User: The target is 3-methylmercaptopropionyl-CoA ligase from Alphaproteobacteria, possibly just one domain of it.

Target sequence: MSSIEIEETLYKNTKVLIAAVVARPDDKWGETPCAFIELKKDCKATEKEIIDFCKSHMANFKCPKKIIFQIIPKTSTGKIQKFQLREIVKEL

Starting nanobody, numbered sequentially along the chain: QVQLVESGGGLVQPGRSLRLSCAASGYSISSHSMAWYRQAPGKQRELVASILSSGITNYADSVKGRFTISRDNGKNTVYLQMNSLKPEDTAVYYCNVIAHNYWGQGTQVTVSS

Modelled complex:
């Protein structure tokens, strides 16, 4: 799974402030991308809108199957704490 | 049916404290990450605090050192202790199950002289 390719695509969307992609276990595909998105101030987007945006920029099988909108946890130096996002994905 | 019911809001003077509660029913929160959000009139909803099922907490910079998120899994309840309240804390506060996007109806907090 190419989390970096998906993240780069998501950053092309002007509504996206921060994007982080982690793997979600999936019975059909083994694992699928789950994207966590923090939107820019005063922006709104739906899960469908974000997935459709990815589909217009990359092959469908590469696109995330799940979008979670929330503020993305970072260290005091600004580094994204993906381990927290992986904990949340297990709760799906 | 999942329900999240927030309580504990009210009108308080600056510098005072409130404790918000979020009682869950039809759903066990013990293995789920929870959050408090707030939304002031005319503004975007913003994250205030989160607590992961592992116990890890995260706070917005605007509330660090003043607010504390906690959970009581035995009571199926999440709390937000809000100390040293400021007028800019005025908002509707919402409880949220992060992974499943379940939301309560909110409780109003008004901080005013």
């Amino acid at each position: 799974m190419s989390s970096i390719e998906i993240e780069e695509t998501l950053y092309k969307n002007t509504k996206v402030l921060i994007a982080a992609v982690v793997a979600r276990p999936d019975d059909k595909w083994g694992e699928t991308p789950c994207a966590f998105i923090e939107l820019k101030k005063d922006c709104k987007a739906t899960e469908k809108e974000i997935i459709d945006f990815c589909k217009s920029h990359m092959a469908n099988f590469k696109c995330p199957k799940k979008i979670i909108f929330q503020i993305i946890p970072k260290t005091s130096t600004g580094k994204i704490q993906k381990f927290q996002l992986r904990e949340i994905v297990k709760e799906l | 049916q999942v329900q999240l019911v927030e309580s504990g809001g009210g009108l308080v003077q600056p510098g005072r404290s409130l404790r918000l509660s979020c009682a869950a029913s039809g759903y066990s929160i013990s293995s789920h990450s929870m959050a408090w959000y707030r939304q002031a009139p005319g503004k975007q909803r913003e994250l205030v605090a989160s607590i992961l099922s592992s116990g890890i907490t995260n706070y917005a910079d605007s509330v660090k050192g003043r607010f504390t998120i906690s959970r009581d899994n035995g009571k199926n309840t999440v709390y937000l202790q809000m100390n040293s309240l400021k007028p800019e804390d005025t908002a509707v506060y919402y409880c949220n199950v992060i992974a499943h996007n379940y939301w309560g109806q909110g409780t109003q907090v008004t901080v005013s002289s």

Every effect on binding described here comes from a computed assessment of a modelled structure, not from a measurement. What does S33Y in the binder's CDR1 do?

Expert: The modelled interaction gets weaker. S33 hydrogen-bonds to the target's E91 through both backbone and side chain, while the tyrosine candidate cannot be placed reliably. The ring is probably too large for that arrangement. The starting design remains the template, the best so far, on which each change is made.

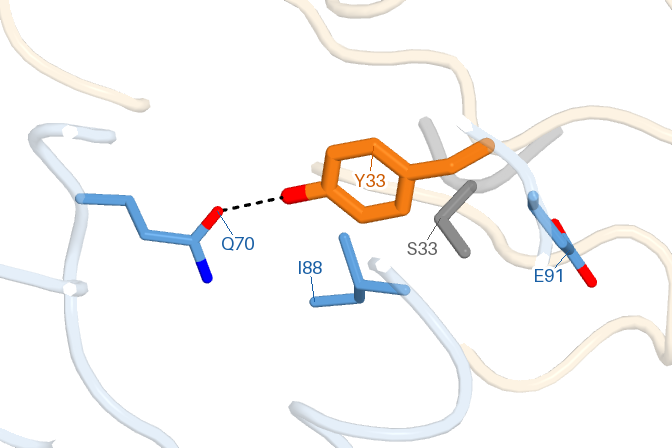
S33Y near target Q70, I88 and E91, with the old side chain gray, the new one orange and target residues blue. In every panel, a dashed line is a polar contact in that particular model; some don't hold up in repeat predictions, and the text doesn't count them.

User: What about A99Y in CDR3?

Expert: It is a much poorer predicted binder. A99 rests against the target's E91 and L92, and with tyrosine no dependable binding geometry emerges. This suggests there is little spare room here.

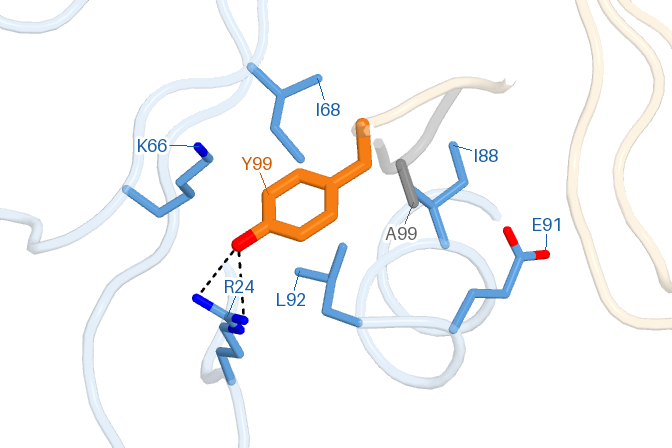
A99Y amid target residues including K66, E91 and L92.

User: And S31Q in CDR1 with I98H in CDR3?

Expert: The modelled interaction becomes far weaker. S31 only grazes the target's E91, whereas I98 lies against its Q70 and I88. The candidate's placement is uncertain. Losing the isoleucine's nonpolar contact is a plausible cause, but the two changes are not separated.

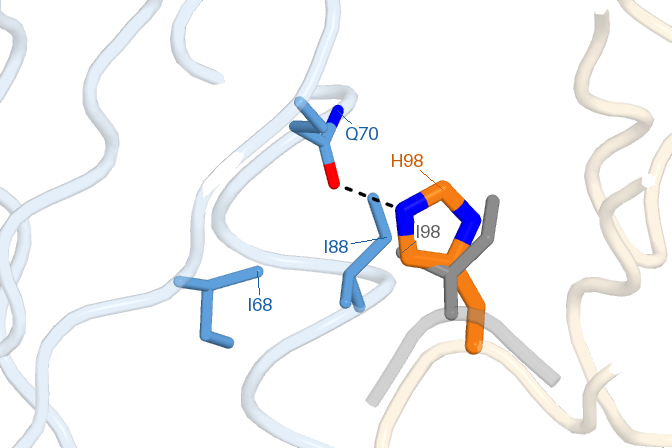
I98H beside target I68, Q70 and I88.

User: How does S50N in CDR2 fare?

Expert: The modelled interaction gets stronger, and this candidate becomes the template. S50 has no consistent partner, but N50 hydrogen-bonds to the target's Q70. The longer side chain apparently spans a gap that serine cannot, and amides pair well because each can both donate and accept hydrogen bonds.

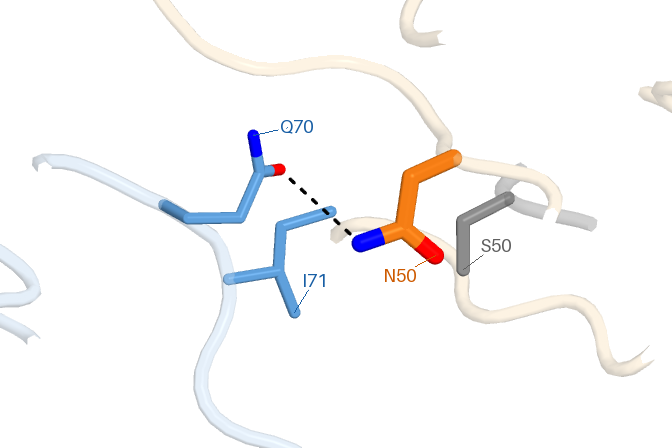
S50N beside target Q70 and I71.

User: What does S31L do?

Expert: Predicted binding is essentially unchanged, so the template keeps serine. Both residues merely brush the target's E91, which probably leaves the added hydrophobic surface with little to cover.

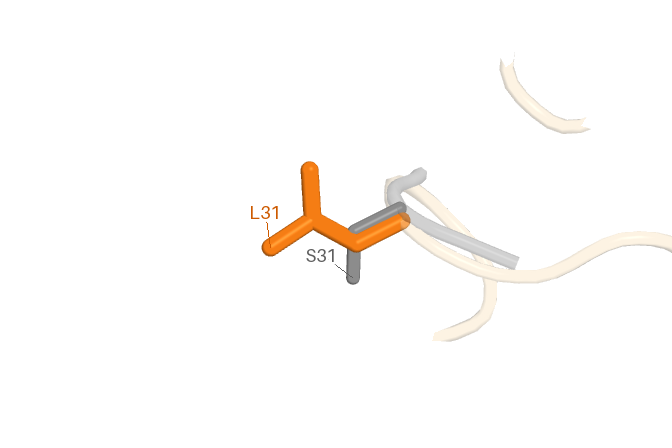
S31L, with no target residue near enough to be drawn.

User: What about Y59F in CDR2 together with N101D in CDR3?

Expert: This is a better predicted binder, and both changes join the template. Position 59 loses a hydroxyl and still only skims the target's I71. Position 101 gains a negative charge but has no lasting target contact before or after. The contacts do not explain the gain, and neither change can be credited alone.

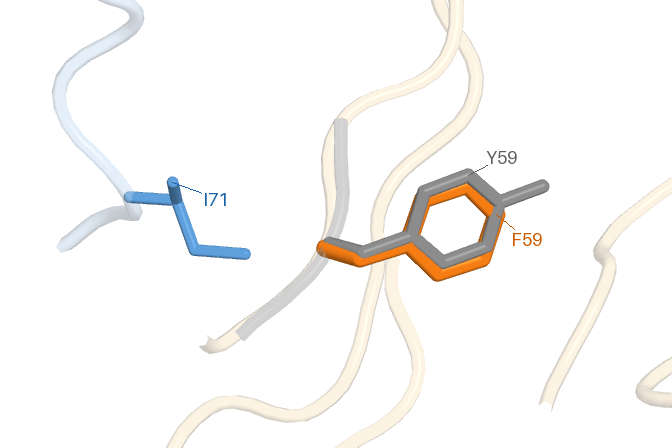
Y59F beside target I71.

User: What happens with N50S on this template?

Expert: The modelled interaction gets much weaker. N50 both hydrogen-bonds to the target's Q70 and leans against it, and serine gives up both contacts. This reversal supports the idea that the asparagine's reach matters.

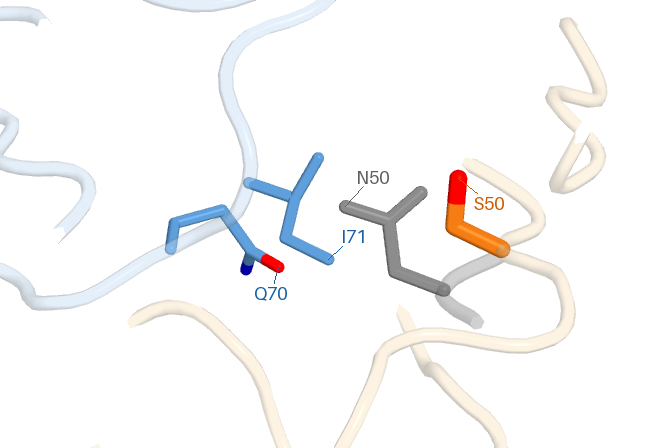
N50S beside target Q70 and I71.

User: And L52Y with F59R, both in CDR2?

Expert: The pair gives a far poorer predicted binder. L52 nestles against Q84, E87 and I88 on a target helix, while F59 hardly meets the target's I71. The candidate has no trustworthy placement. Tyrosine may crowd the helix, though the new arginine could also contribute.

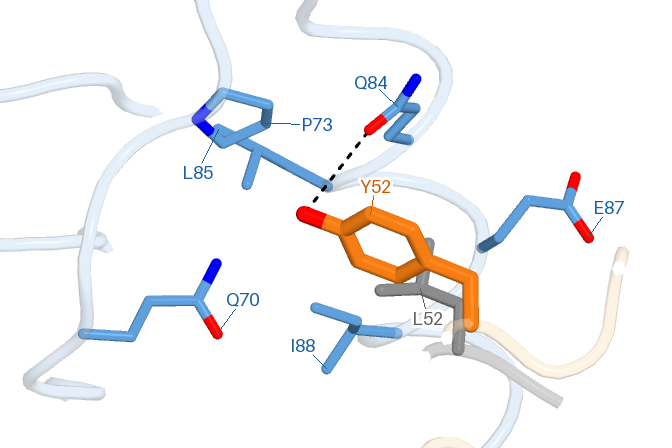
L52Y among target residues including Q84, E87 and I88.

User: How about S31D?

Expert: The modelled interaction stays about the same, and the template is kept. Aspartate, like serine, makes only glancing contact with the target's E91. With both leucine and aspartate tolerated, position 31 appears peripheral.

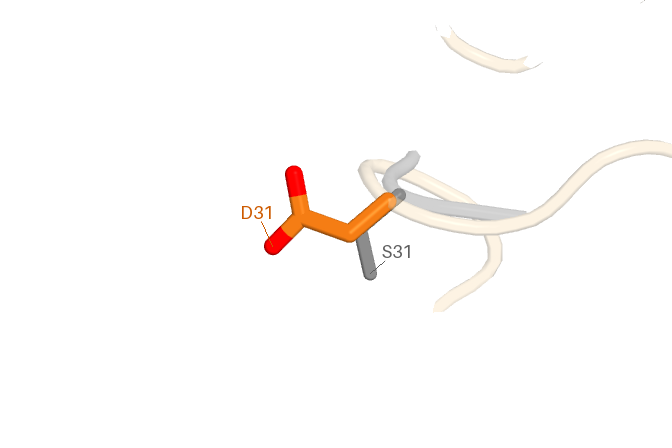
S31D, with no target residue within drawing distance.

User: What do N50M and F59V do together?

Expert: They weaken the modelled interaction greatly. M50 touches the target's P73 instead of bonding to its Q70, and the binder's I56 loses contact with target Q84. V59 remains at the fringe of target I71. Methionine cannot replace the amide's hydrogen bond, a likely cost, although the valine's share is unknown.

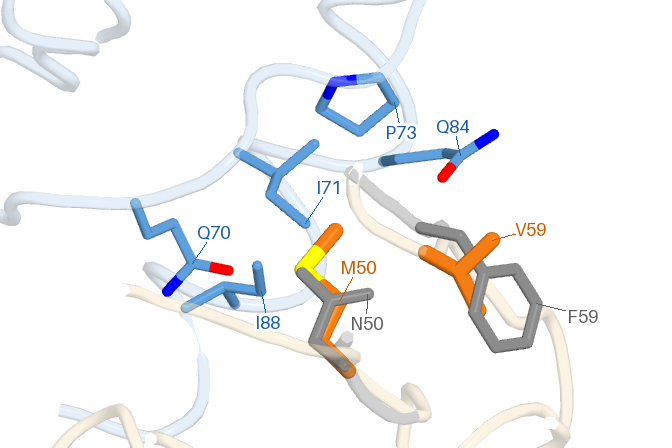
N50M and F59V with target residues including Q70, I71, P73 and Q84.

User: What about S54F in CDR2?

Expert: This candidate is a much poorer predicted binder. S54 holds the target's E87 through backbone and side-chain hydrogen bonds. Phenylalanine finds no stable contact, and the binder's L52 also parts from E87. A small hydroxyl seems to suit this carboxylate far better than a bulky nonpolar ring.

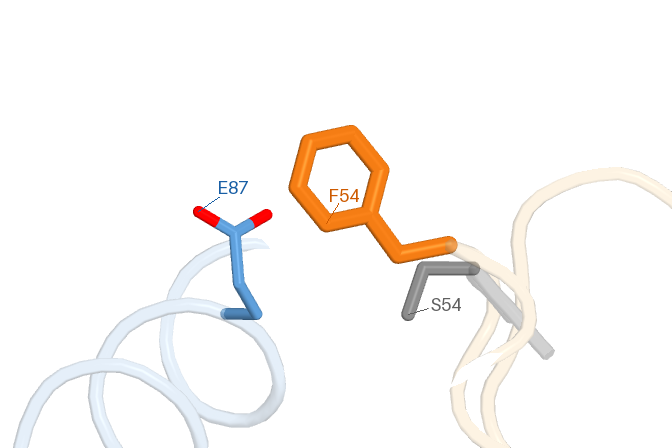
S54F beside target E87.

User: And L52W with N58D in the same loop?

Expert: The modelled interaction is far weaker. In the template, L52 fits against the target helix and N58 hydrogen-bonds to its Q84, but the candidate cannot be positioned with confidence. Tryptophan may be too large, and aspartate lacks asparagine's donor group. Either or both could be responsible.

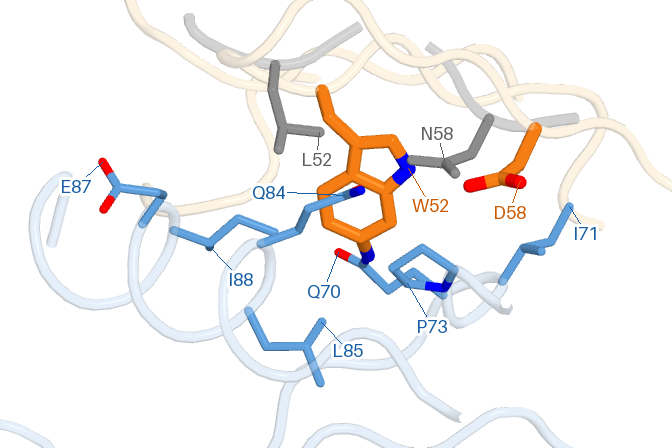
L52W and N58D with target residues including Q84, E87 and I88.

User: What does L52V do?

Expert: It makes a poorer predicted binder. Valine keeps contact with the target's Q84 and E87 but no longer reaches I88. It is still hydrophobic but one carbon smaller, so leucine's length probably matters.

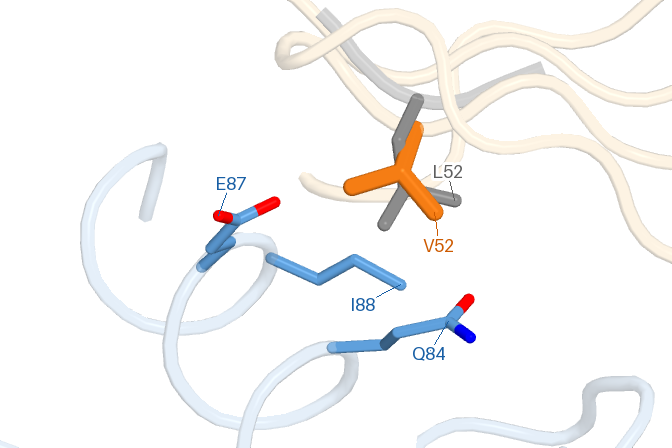
L52V facing target Q84, E87 and I88.

User: And L52D?

Expert: The modelled interaction weakens sharply. Leucine's contacts with the target's Q84, E87 and I88 give way to an unresolved binding position. Aspartate would remove nonpolar surface and put a negative charge near E87, which may explain why it costs more than valine.

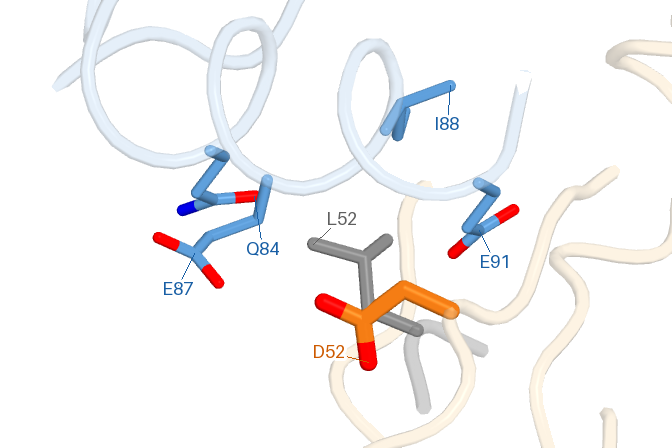
L52D facing target Q84, E87, I88 and E91.

User: How does A99G fare?

Expert: It is a better predicted binder and becomes the template. Alanine's contacts with the target's E91 and L92 are replaced by a hydrogen bond from the G99 backbone to target K66. Glycine's flexibility and lack of a side chain may let CDR3 settle differently, consistent with the poor result for bulky tyrosine here.

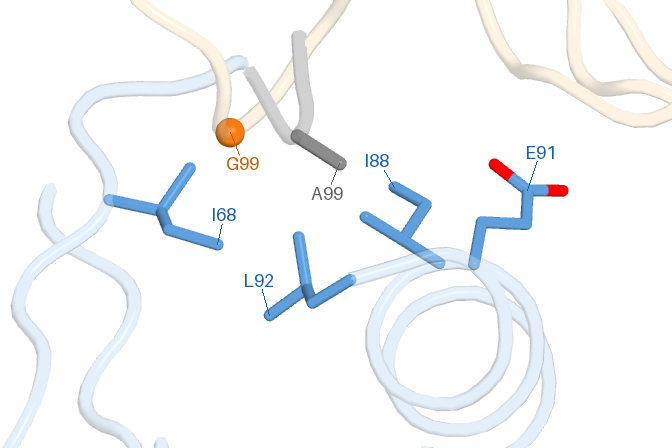
A99G near target I68, I88, E91 and L92.

User: What about N58A?

Expert: The modelled interaction gets much weaker. The hydrogen bond to target Q84 disappears, and A58 sits against target I71. The binder's Y37 loses its bonds to target Q70 and the F69 backbone. Binder N50 trades its Q70 bond for contact with I71 and a bond to that residue's backbone, while binder I56 gains contact with target P73. These shifts suggest that N58 helps keep the wider interface aligned.

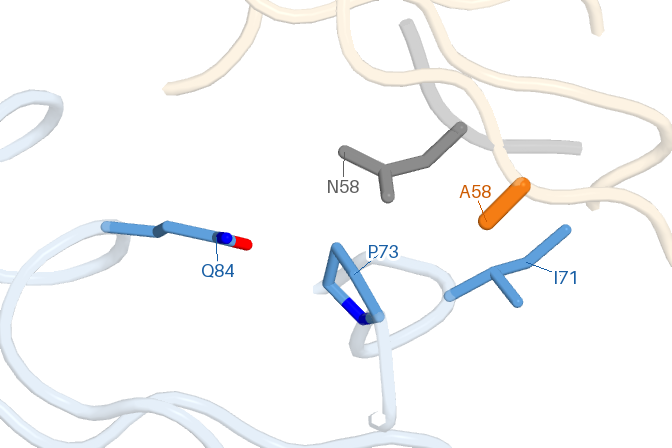
N58A near target I71, P73 and Q84.

User: What does N50S do now that G99 is present?

Expert: It again yields a far poorer predicted binder. Serine loses the hydrogen bond to target Q70 and scarcely reaches it, and the binder's I98 loses its Q70 contact too. A new bond from binder Q44 to the backbone of target K44 evidently does not compensate.

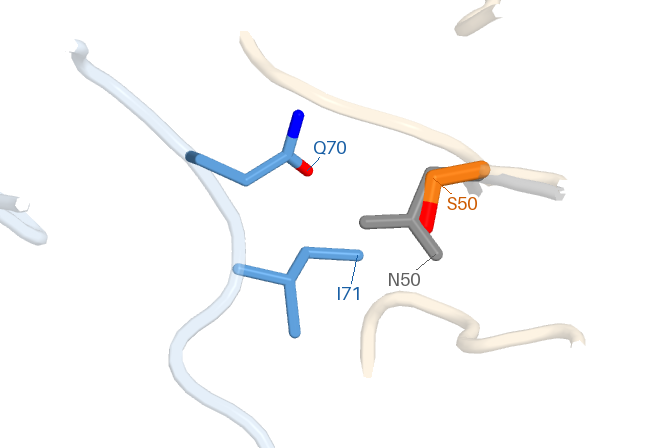
N50S next to target Q70 and I71.

User: And S53Y in CDR2?

Expert: The modelled interaction becomes much weaker. S53 hydrogen-bonds to the target's E91. Tyrosine instead lies against target E87 and E91 and bonds to E87 through its own backbone. The added contact seems a poor substitute for serine's well-placed bond to the carboxylate.

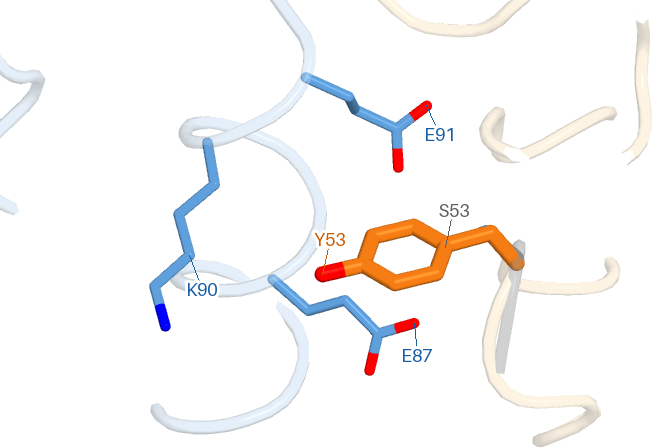
S53Y beside target E87, K90 and E91.

User: What about L52V with S53R?

Expert: Together they make a much poorer predicted binder. V52 keeps only target Q84, losing E87 and I88, and R53 makes just marginal contact with target E91, where serine has a hydrogen bond. Valine alone costs less on an earlier template, so arginine probably adds to the loss. Its favorable charge may be of little use if the side chain is too long to line up.

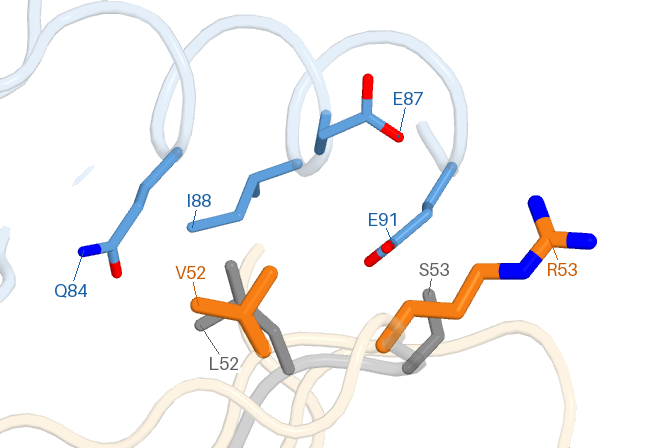
L52V and S53R facing target Q84, E87, I88 and E91.

User: Which design is best overall?

Expert: The template carrying S50N, Y59F, A99G and N101D is a far better predicted binder than the start, and its interface is modelled with confidence.

Its sequence: QVQLVESGGGLVQPGRSLRLSCAASGYSISSHSMAWYRQAPGKQRELVANILSSGITNFADSVKGRFTISRDNGKNTVYLQMNSLKPEDTAVYYCNVIGHDYWGQGTQVTVSS

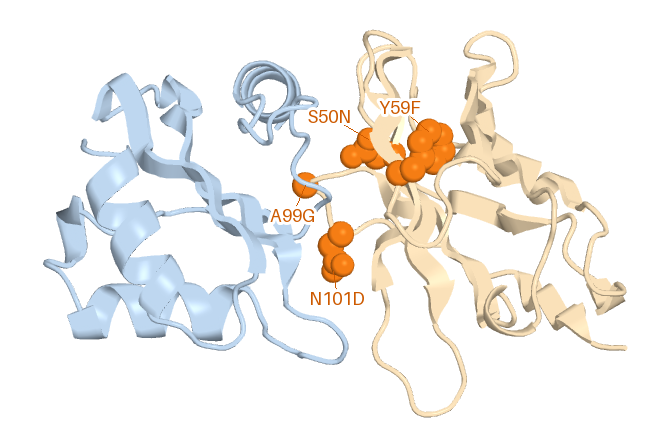
The whole final complex, with the target pale blue, the binder pale orange and side chains that differ from the start as orange spheres.

User: What does this target want from a binder?

Expert: The predictions favor small hydrogen-bonding side chains opposite the target's helical glutamates: binder S33 and S53 for E91, and S54 for E87. They favor amides opposite its glutamines, with binder N50 bonding to Q70 and N58 to Q84. Framework Y37 adds bonds to target Q70 and the F69 backbone.

Aliphatic residues fill in between. Leucine is the best tested fit at binder position 52, reaching target I88. Binder L47 covers target Q70 and I71, I56 covers F83 and Q84, and I98 covers Q70 and I88, though none of these three is changed alone. Glycine is preferred at 99, where the backbone meets target K66. Binder F59 and D101 are favored as a pair for unclear reasons, and position 31 appears to offer little.

The predictions argue against aromatic bulk at 33, 53, 54 and 99, a shorter or acidic residue at 52, and removal of the amide at 50 or 58.